A binder for the TolA protein of Lysobacter capsici faces a mixed chemical problem. The site combines the edge of a β-strand, whose backbone groups can take hydrogen bonds, with neighbouring helices and loops that present both oily and charged side chains. Covering such a surface means displacing water from the nonpolar parts without leaving polar groups stranded.

The target sequence was: MTAHLAPTLDFDQARSAGPDPALFAAYEQALQRQIRAHWSAPTLPREAFCRLYIRQLPGGQVIATEVRPPCAFDAAAKRSLESAVLKAQPLAYEGFEALFSRSIVLTIRAGER

The starting design, a 63-residue minibinder, was: GDHEFELELDLTDEEKERFERDFRRYAREKGAEVEFEAERNRDGRRFQQRIRMRFPAGALAAQ

Co-folded model of the target and the binder:
């Protein structure tokens, strides 16, 4: 199949048109999915939540991550979450270049299963 | 449950204005809350725009 000839690849132009709100929401969801796939969430109160800070390079390589206040997680859960971010590398990047940020803050809630 | 997401983007003046307008409209349509904070970069030519959006659980279900 000569699929390199497939579609004018308007995909590049549409995706590179600049940041838009729908892409912003999709980026958050992609990151949440990646991190949760690697997070062995301990038993925590359902309402517990935590702030997760991530620094990254273009392409999704994580330079640093840390849990920051406010955070209702115990020490083991904090370490588990930080480990999950590292295991999730490379973080979502292709298709999200217009929203690339060196610094990301995510709210992680324990009750989301 | 609410999902909060914050990015820090490097934007020109024109990008910043369009970005804020588009995101405020989107937030209104989805019942989300949005906040912007911008600082001009040390060079004075671009902005580091911080964007925080929070989608209440009901708003996400309505999307």
């Amino acid at each position: 199949m000569t699929a390199h000839l497939a579609p004018t690849l308007d995909f590049d132009q549409a995706r590179s048109a600049g940041p838009d709100p729908a892409l912003f929401a999709a980026y958050e969801q992609a990151l949440q999915r990646q991190i949760r796939a690697h997070w062995s969430a301990p038993t925590l109160p359902r309402e517990a939540f935590c702030r997760l800070y991530i620094r990254q390079l273009p392409g999704g390589q994580v330079i640093a991550t840390e849990v920051r206040p406010p955070c209702a997680f115990d020490a083991a859960a904090k370490r588990s979450l930080e480990s999950a971010v590292l295991k999730a590398q490379p973080l979502a990047y292709e298709g999200f270049e217009a929203l690339f940020s060196r610094s990301i803050v995510l709210t992680i809630r324990a009750g989301e299963r | 449950g609410d999902h909060e997401f914050e990015l820090e983007l490097d934007l020109t003046d024109e990008e910043k204005e369009r970005f804020e307008r588009d995101f405020r409209r989107y937030a209104r349509e989805k019942g989300a809350e949005v906040e912007f904070e911008a600082e001009r970069n040390r060079d004075g030519r671009r902005f580091q725009q911080r964007i925080r959006m929070r989608f209440p659980a009901g708003a996400l279900a309505a999307q």

Every structure and every effect on binding described here was computed, from a model's judgement of the predicted interface, and none was measured. In the starting model, the binder's first strand paired with the target's strand at V105 and T107, while its first helix lay over the target's P19 to F24. Each variant was made from the working design, the best one up to that point, and compared with it.

The first replacement, F5Y, was in the binder's first strand, where the phenylalanine touched the target's F24, Y27, E28, L31 and L106. The variant ranked worse. Tyrosine made a hydrogen bond to the backbone of E28 and kept F24 and L106, but no longer reached Y27 or L31. A hydroxyl must shed water to enter an interface, and the new bond may not have repaid that cost or the extra bulk.

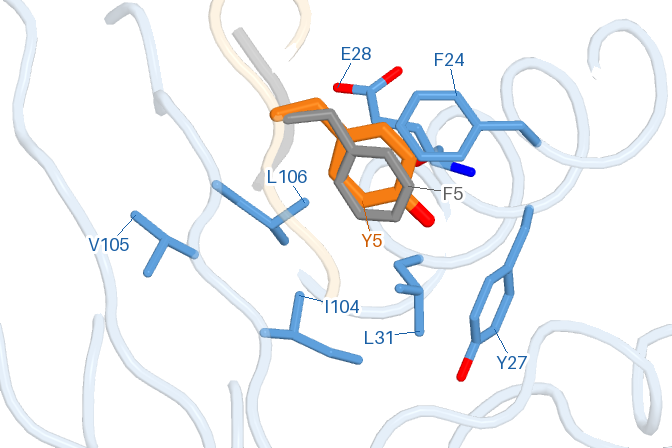
F5Y among the target's F24, Y27, E28, L31 and L106, with the old side chain gray, the new one orange and target residues blue. Only one of the repeated predictions is pictured each time, with dashes for its possible hydrogen bonds; the text goes by what most predictions agree on, which may be fewer bonds.

G1S changed the binder's N-terminal residue, whose backbone was hydrogen-bonded to the target's R109. It came out ahead in the prediction and became the working design. Serine kept that bond, and the binder's E4 gained contact with the target's R51. Serine is less flexible than glycine and may have steadied the start of the chain, though the contacts gave no clear explanation.

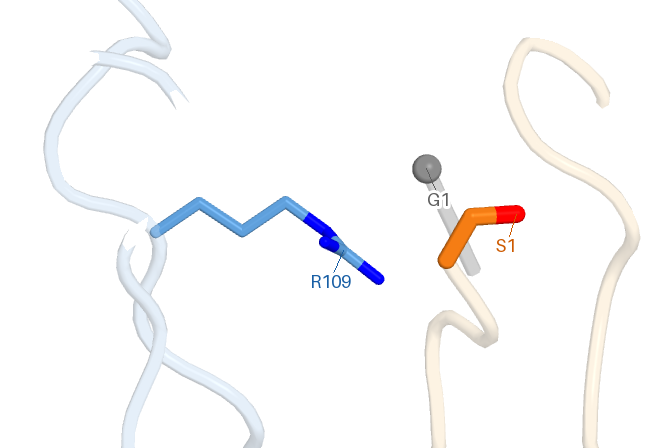
G1S beside the target's R109, with the old binder laid onto the new pose.

Farther along the first strand, L9F replaced a leucine that lay against the target's P19 and L99. Predicted binding was weaker. The ring kept only L99, while the binder's L7 lost its own contact with L99 and its F23 lost the target's D20. The larger side chain probably nudged its neighbours out of place.

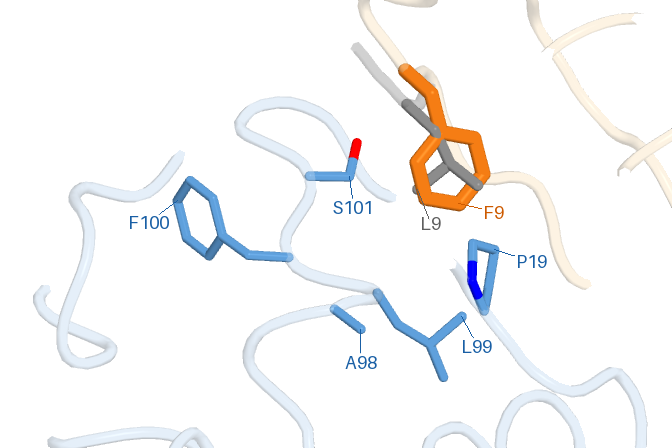
L9F near the target's P19 and L99.

F5L returned to the phenylalanine that sat among the target's F24, Y27, E28, L31 and L106. This variant ranked higher, so the working design now carried G1S/F5L. Leucine held F24, E28 and L106. Nearby, the binder's S1 and H3 gained hydrogen bonds to the target's E112, and its E4 traded a backbone bond to T107 for a side-chain one and lost R51. Leucine and tyrosine had both given up Y27 and L31, so that loss could not explain their opposite outcomes. A smaller nonpolar side chain may simply have let the strand settle better.

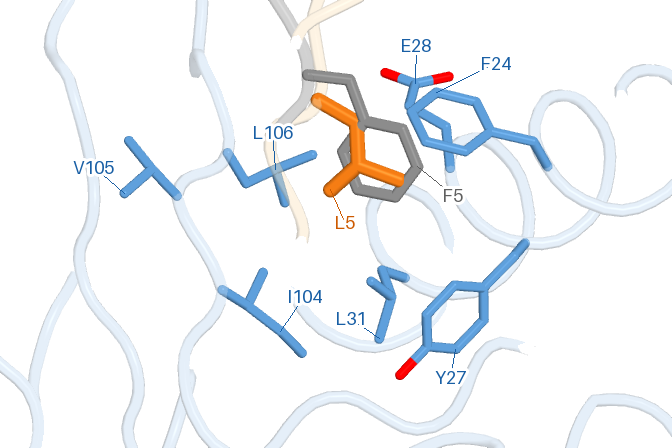
F5L among the target's F24, Y27, E28, L31 and L106.

L9F was then tried on this new background, where the leucine still touched the target's P19 and L99. The ranking hardly moved, and leucine stayed. Phenylalanine again kept only L99, and the binder's H3, F23 and I51 lost contact with the target's E112, D20 and F24, respectively. The ring offered no advantage on either background, but its cost seemed to depend on the surrounding residues.

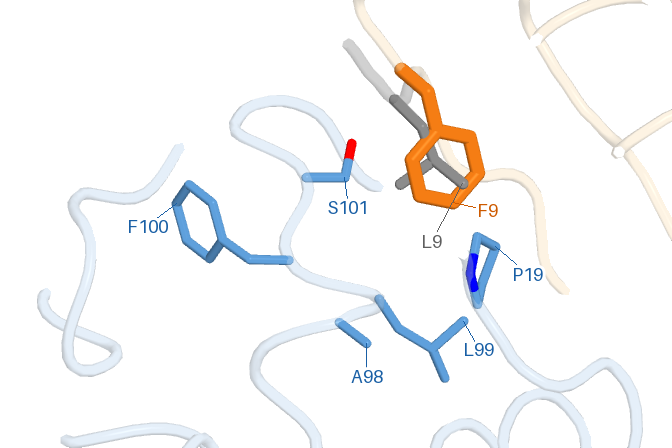
L9F on the G1S/F5L background, near the target's P19 and L99.

In the binder's first helix, Y26F removed the hydroxyl from a tyrosine resting on the target's P21 and A22. The two designs came out about level in the prediction, and tyrosine was retained. Phenylalanine touched only P21, the binder's F55 shifted from the target's F24 to E28, and its S1 lost the bond to E112. The hydroxyl appeared to be dispensable.

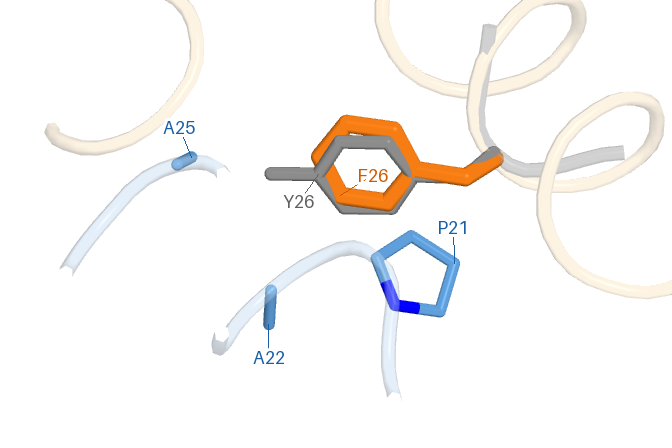
Y26F beside the target's P21, A22 and A25.

L7D put an acid in the binder's first strand, in place of a leucine surrounded by the target's F24, Y27, L99, S101 and I104. It ranked far worse. The model could no longer place the binder with confidence, so there were no new contacts to read. Burying a carboxylate in a largely nonpolar pocket is expensive, which was the likely cause.

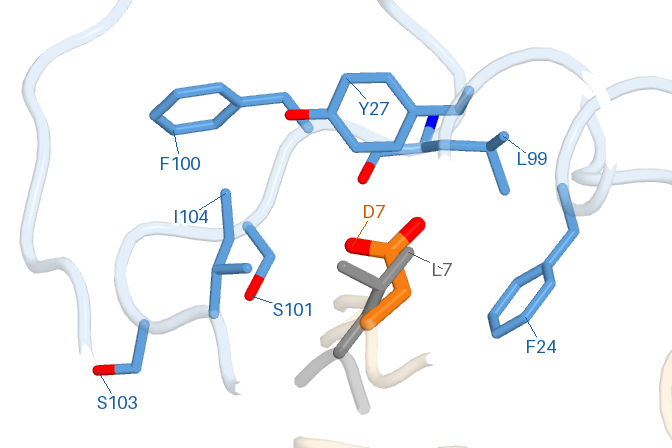
L7D laid onto the earlier design's pose, among the target's F24, Y27, L99, S101 and I104.

With Y26S, the tyrosine over the target's P21 and A22 gave way to a small polar residue. The variant fell behind in the prediction. Serine touched only P21, and the binder's F55 picked up the target's E28. Phenylalanine had lost A22 without penalty, so the missing ring was the more plausible culprit.

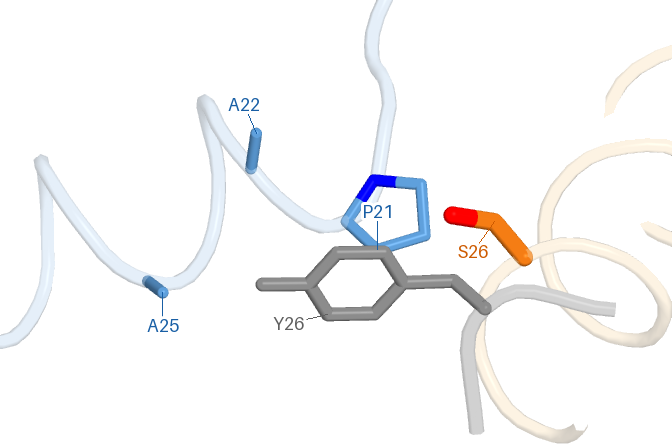
Y26S beside the target's P21, A22 and A25.

Y26M offered a long, nonpolar side chain in place of the same tyrosine on the target's P21 and A22. It ranked lower than the working design. Methionine kept P21 and the binder's F55 again reached E28, but its L9 lost the target's P19 and its I51 lost F24. Nonpolar character alone seemed insufficient. Aromatic faces stack well against proline, and a flexible chain imitates them poorly.

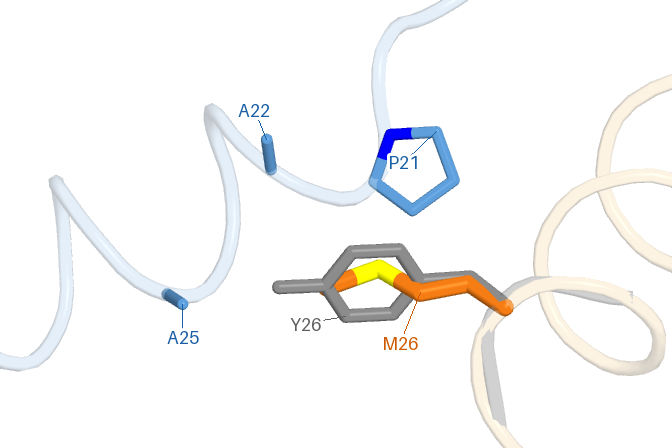
Y26M beside the target's P21, A22 and A25.

E4D shortened a glutamate in the binder's first strand that was hydrogen-bonded to the target's T107 through both backbone and side chain. The result was weaker predicted binding. Aspartate preserved the backbone pairing, but its side chain only touched T107, without bonding to it. With the charge unchanged, reach probably mattered, and aspartate is also less suited to β-strands.

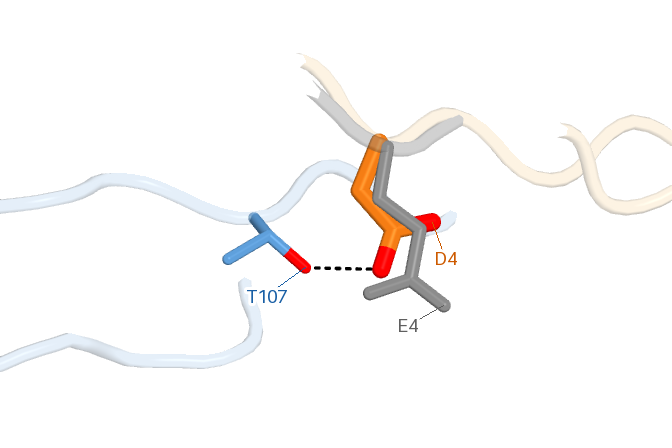
E4D next to the target's T107.

F23D replaced a phenylalanine in the binder's first helix that covered the target's D20, P21 and F24. This variant came out far behind in the prediction. No reliable bound arrangement emerged. The replacement removed a broad nonpolar surface and would have brought a negative charge close to D20, and either change could have contributed.

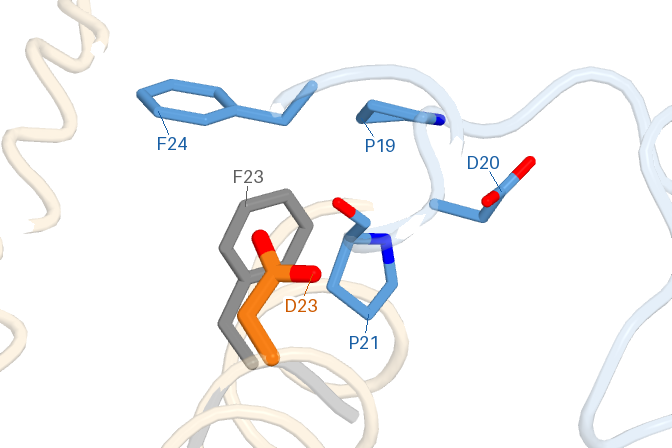
F23D laid onto the earlier design's pose, by the target's P19, D20, P21 and F24.

One helical turn earlier, F19V trimmed a binder phenylalanine that touched only the target's P19. Predicted binding was stronger, and the working design became G1S/F5L/F19V. Valine still touched P19, and the only other change was the loss of the bond from the binder's H3 to the target's E112. The contacts did not account for the gain, though a smaller residue may have allowed the helix to sit more comfortably.

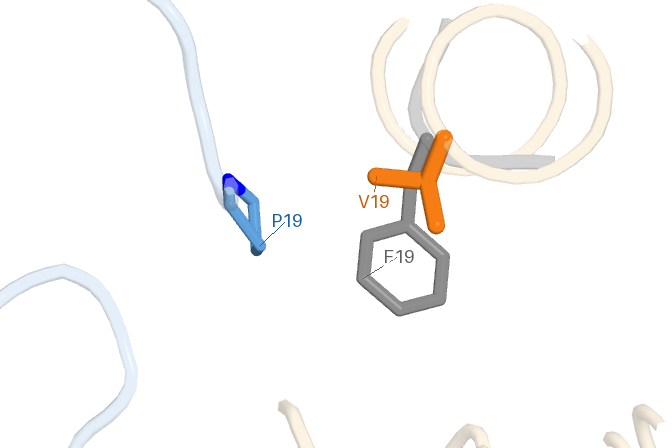
F19V against the target's P19.

F23T changed the binder phenylalanine that by now spanned the target's P19, D20, P21 and F24. It ranked much lower. Threonine reached only P21. Since an uncharged residue had fared badly just as aspartate had, the loss of the large ring looked like the common cause, although both residues are also poor helix formers.

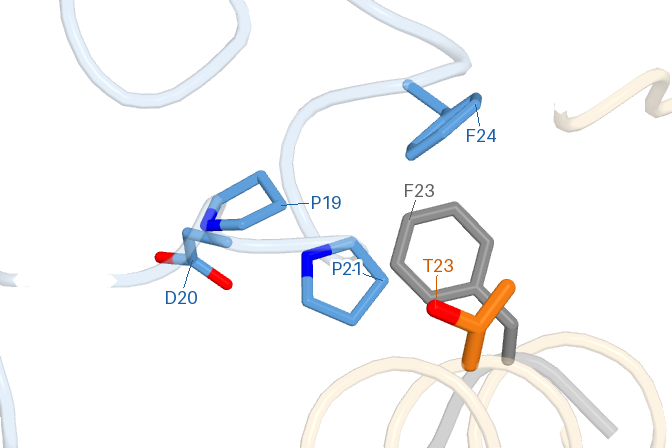
F23T by the target's P19, D20, P21 and F24.

At the binder's N-terminus, S1N replaced a serine that now lay against the target's E112 and was hydrogen-bonded to it. Predicted binding was essentially unchanged, so serine remained. Asparagine only grazed the target's R109 and G111. The bond to E112 therefore seemed to contribute little, and whatever serine offered over glycine, asparagine apparently offered too.

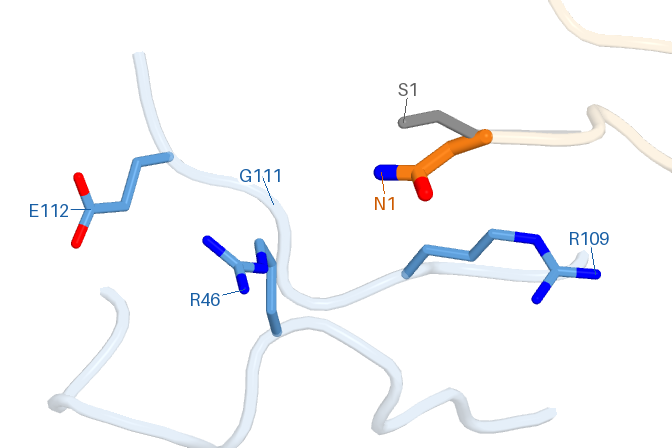
S1N near the target's R109, G111 and E112.

L7K introduced a positive charge where the binder's leucine nestled among the target's F24, Y27, L99, S101 and I104. The variant ranked far below the working design. The model found no trustworthy placement for it. Charges of both signs had now done poorly here, suggesting that lysine's long hydrocarbon stem could not make up for burying its amino group.

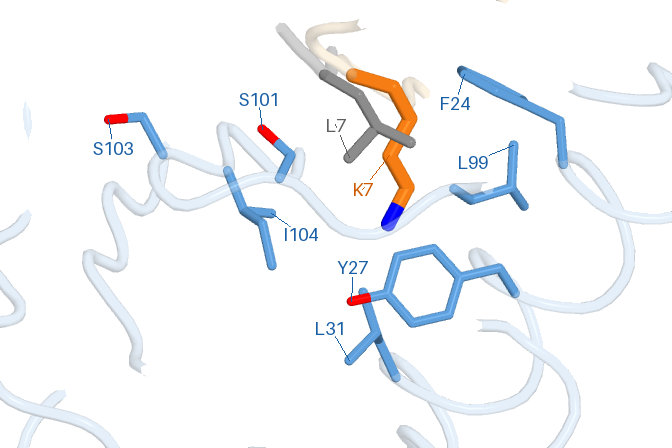
L7K laid onto the earlier design's pose, among the target's F24, Y27, L99, S101 and I104.

D22E lengthened an aspartate in the binder's first helix that touched the target's P21. It ranked about the same and was not carried forward. Glutamate kept P21 while bringing its charge near the target's D20. Any repulsion may have been softened by water, or offset by glutamate's greater preference for helices.

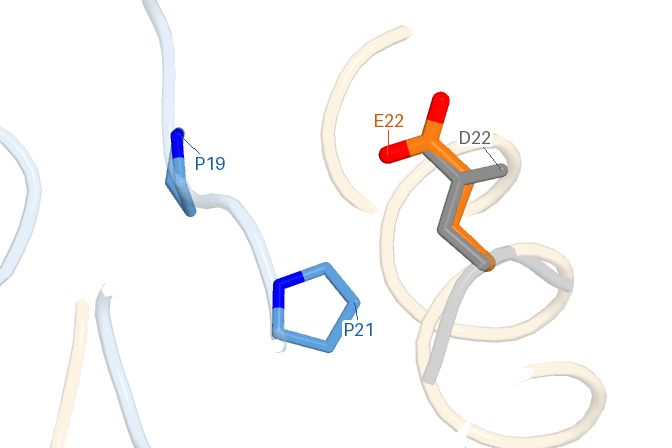
D22E near the target's P19 and P21.

L11Q placed an amide at the end of the binder's first strand, where leucine rested on the target's P19. The prediction scarcely distinguished the two, and leucine was kept. Glutamine only brushed P19, which suggested that this peripheral contact carried little weight.

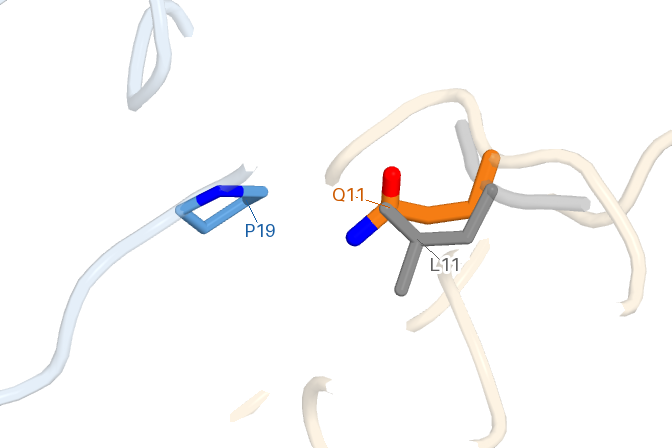
L11Q next to the target's P19.

Y26N replaced the binder tyrosine, which at this stage touched the target's P21, A22 and A25. Predicted binding was much weaker. Asparagine held only P21. The binder's L5 gained the target's Y27 and L31 and its L60 gained A25, while its E6 lost V105, so added contacts elsewhere were no guarantee of a better interface. The outcome fitted a preference for an aromatic ring, and asparagine's low helix propensity may have added to the penalty.

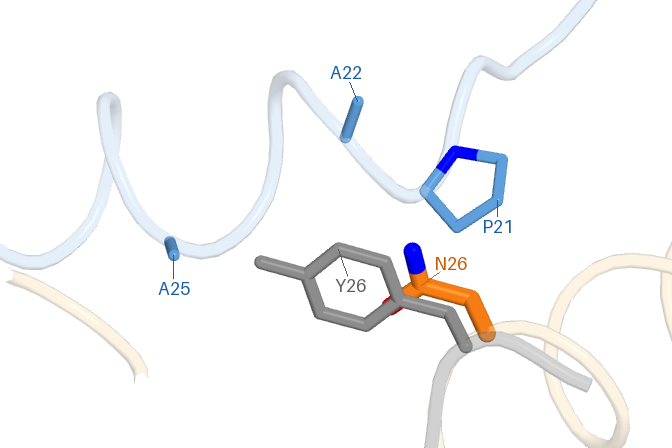
Y26N beside the target's P21, A22 and A25.

L7Y put a large aromatic residue in place of the binder leucine enclosed by the target's F24, Y27, L99, S101 and I104. It finished far behind in the prediction. The binder's position on the target became uncertain. Tyrosine is uncharged, but it was probably too bulky or too polar at its tip. Together with aspartate and lysine, it pointed to a snug pocket suited to an aliphatic side chain.

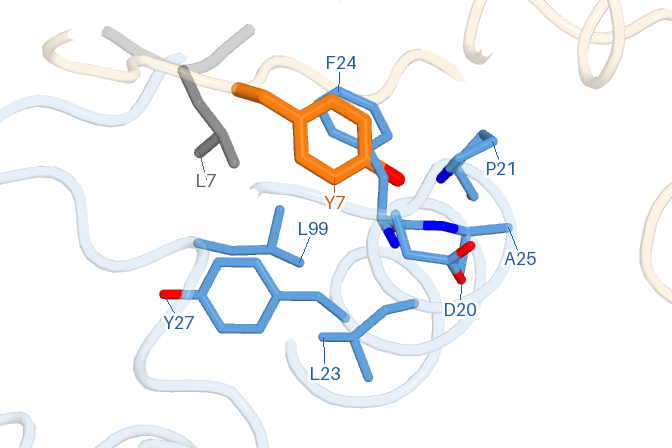
L7Y laid onto the earlier design's pose, near the target's F24, Y27 and L99.

The best design overall was G1S/F5L/F19V, which ranked far better than the start and had a confidently predicted interface.

Its sequence was: SDHELELELDLTDEEKERVERDFRRYAREKGAEVEFEAERNRDGRRFQQRIRMRFPAGALAAQ

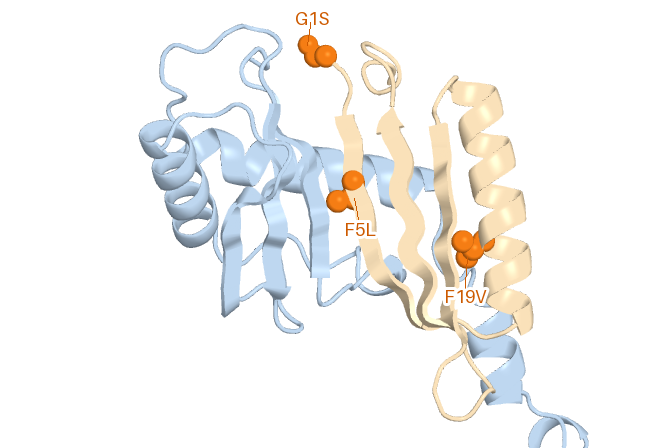
The whole final complex, with the target pale blue, the binder pale orange and the side chains that differ from the start as orange spheres.

Taken together, the predictions favored a binder that paired a strand with the target's V105 and T107 and gathered nonpolar side chains around its F24 and P21. The binder's L7, F23 and Y26 appeared to carry the interface. Position 7 favored leucine in the pocket formed by the target's F24, Y27, L99 and I104, position 23 a large ring over P19 to F24, and position 26 an aromatic face on P21, with or without a hydroxyl. At position 4, glutamate was preferred to aspartate, and in the final model it reached both T107 and, through a salt bridge, the target's R51.

Around that core, the predictions favored modest size: leucine at binder position 5, valine at 19, and no enlargement of L9. Serine or asparagine served at position 1, and positions 11 and 22 tolerated the replacements tried. The things to avoid were a charge or a tyrosine at position 7, a tyrosine at position 5, and the loss of the ring at 23 or 26.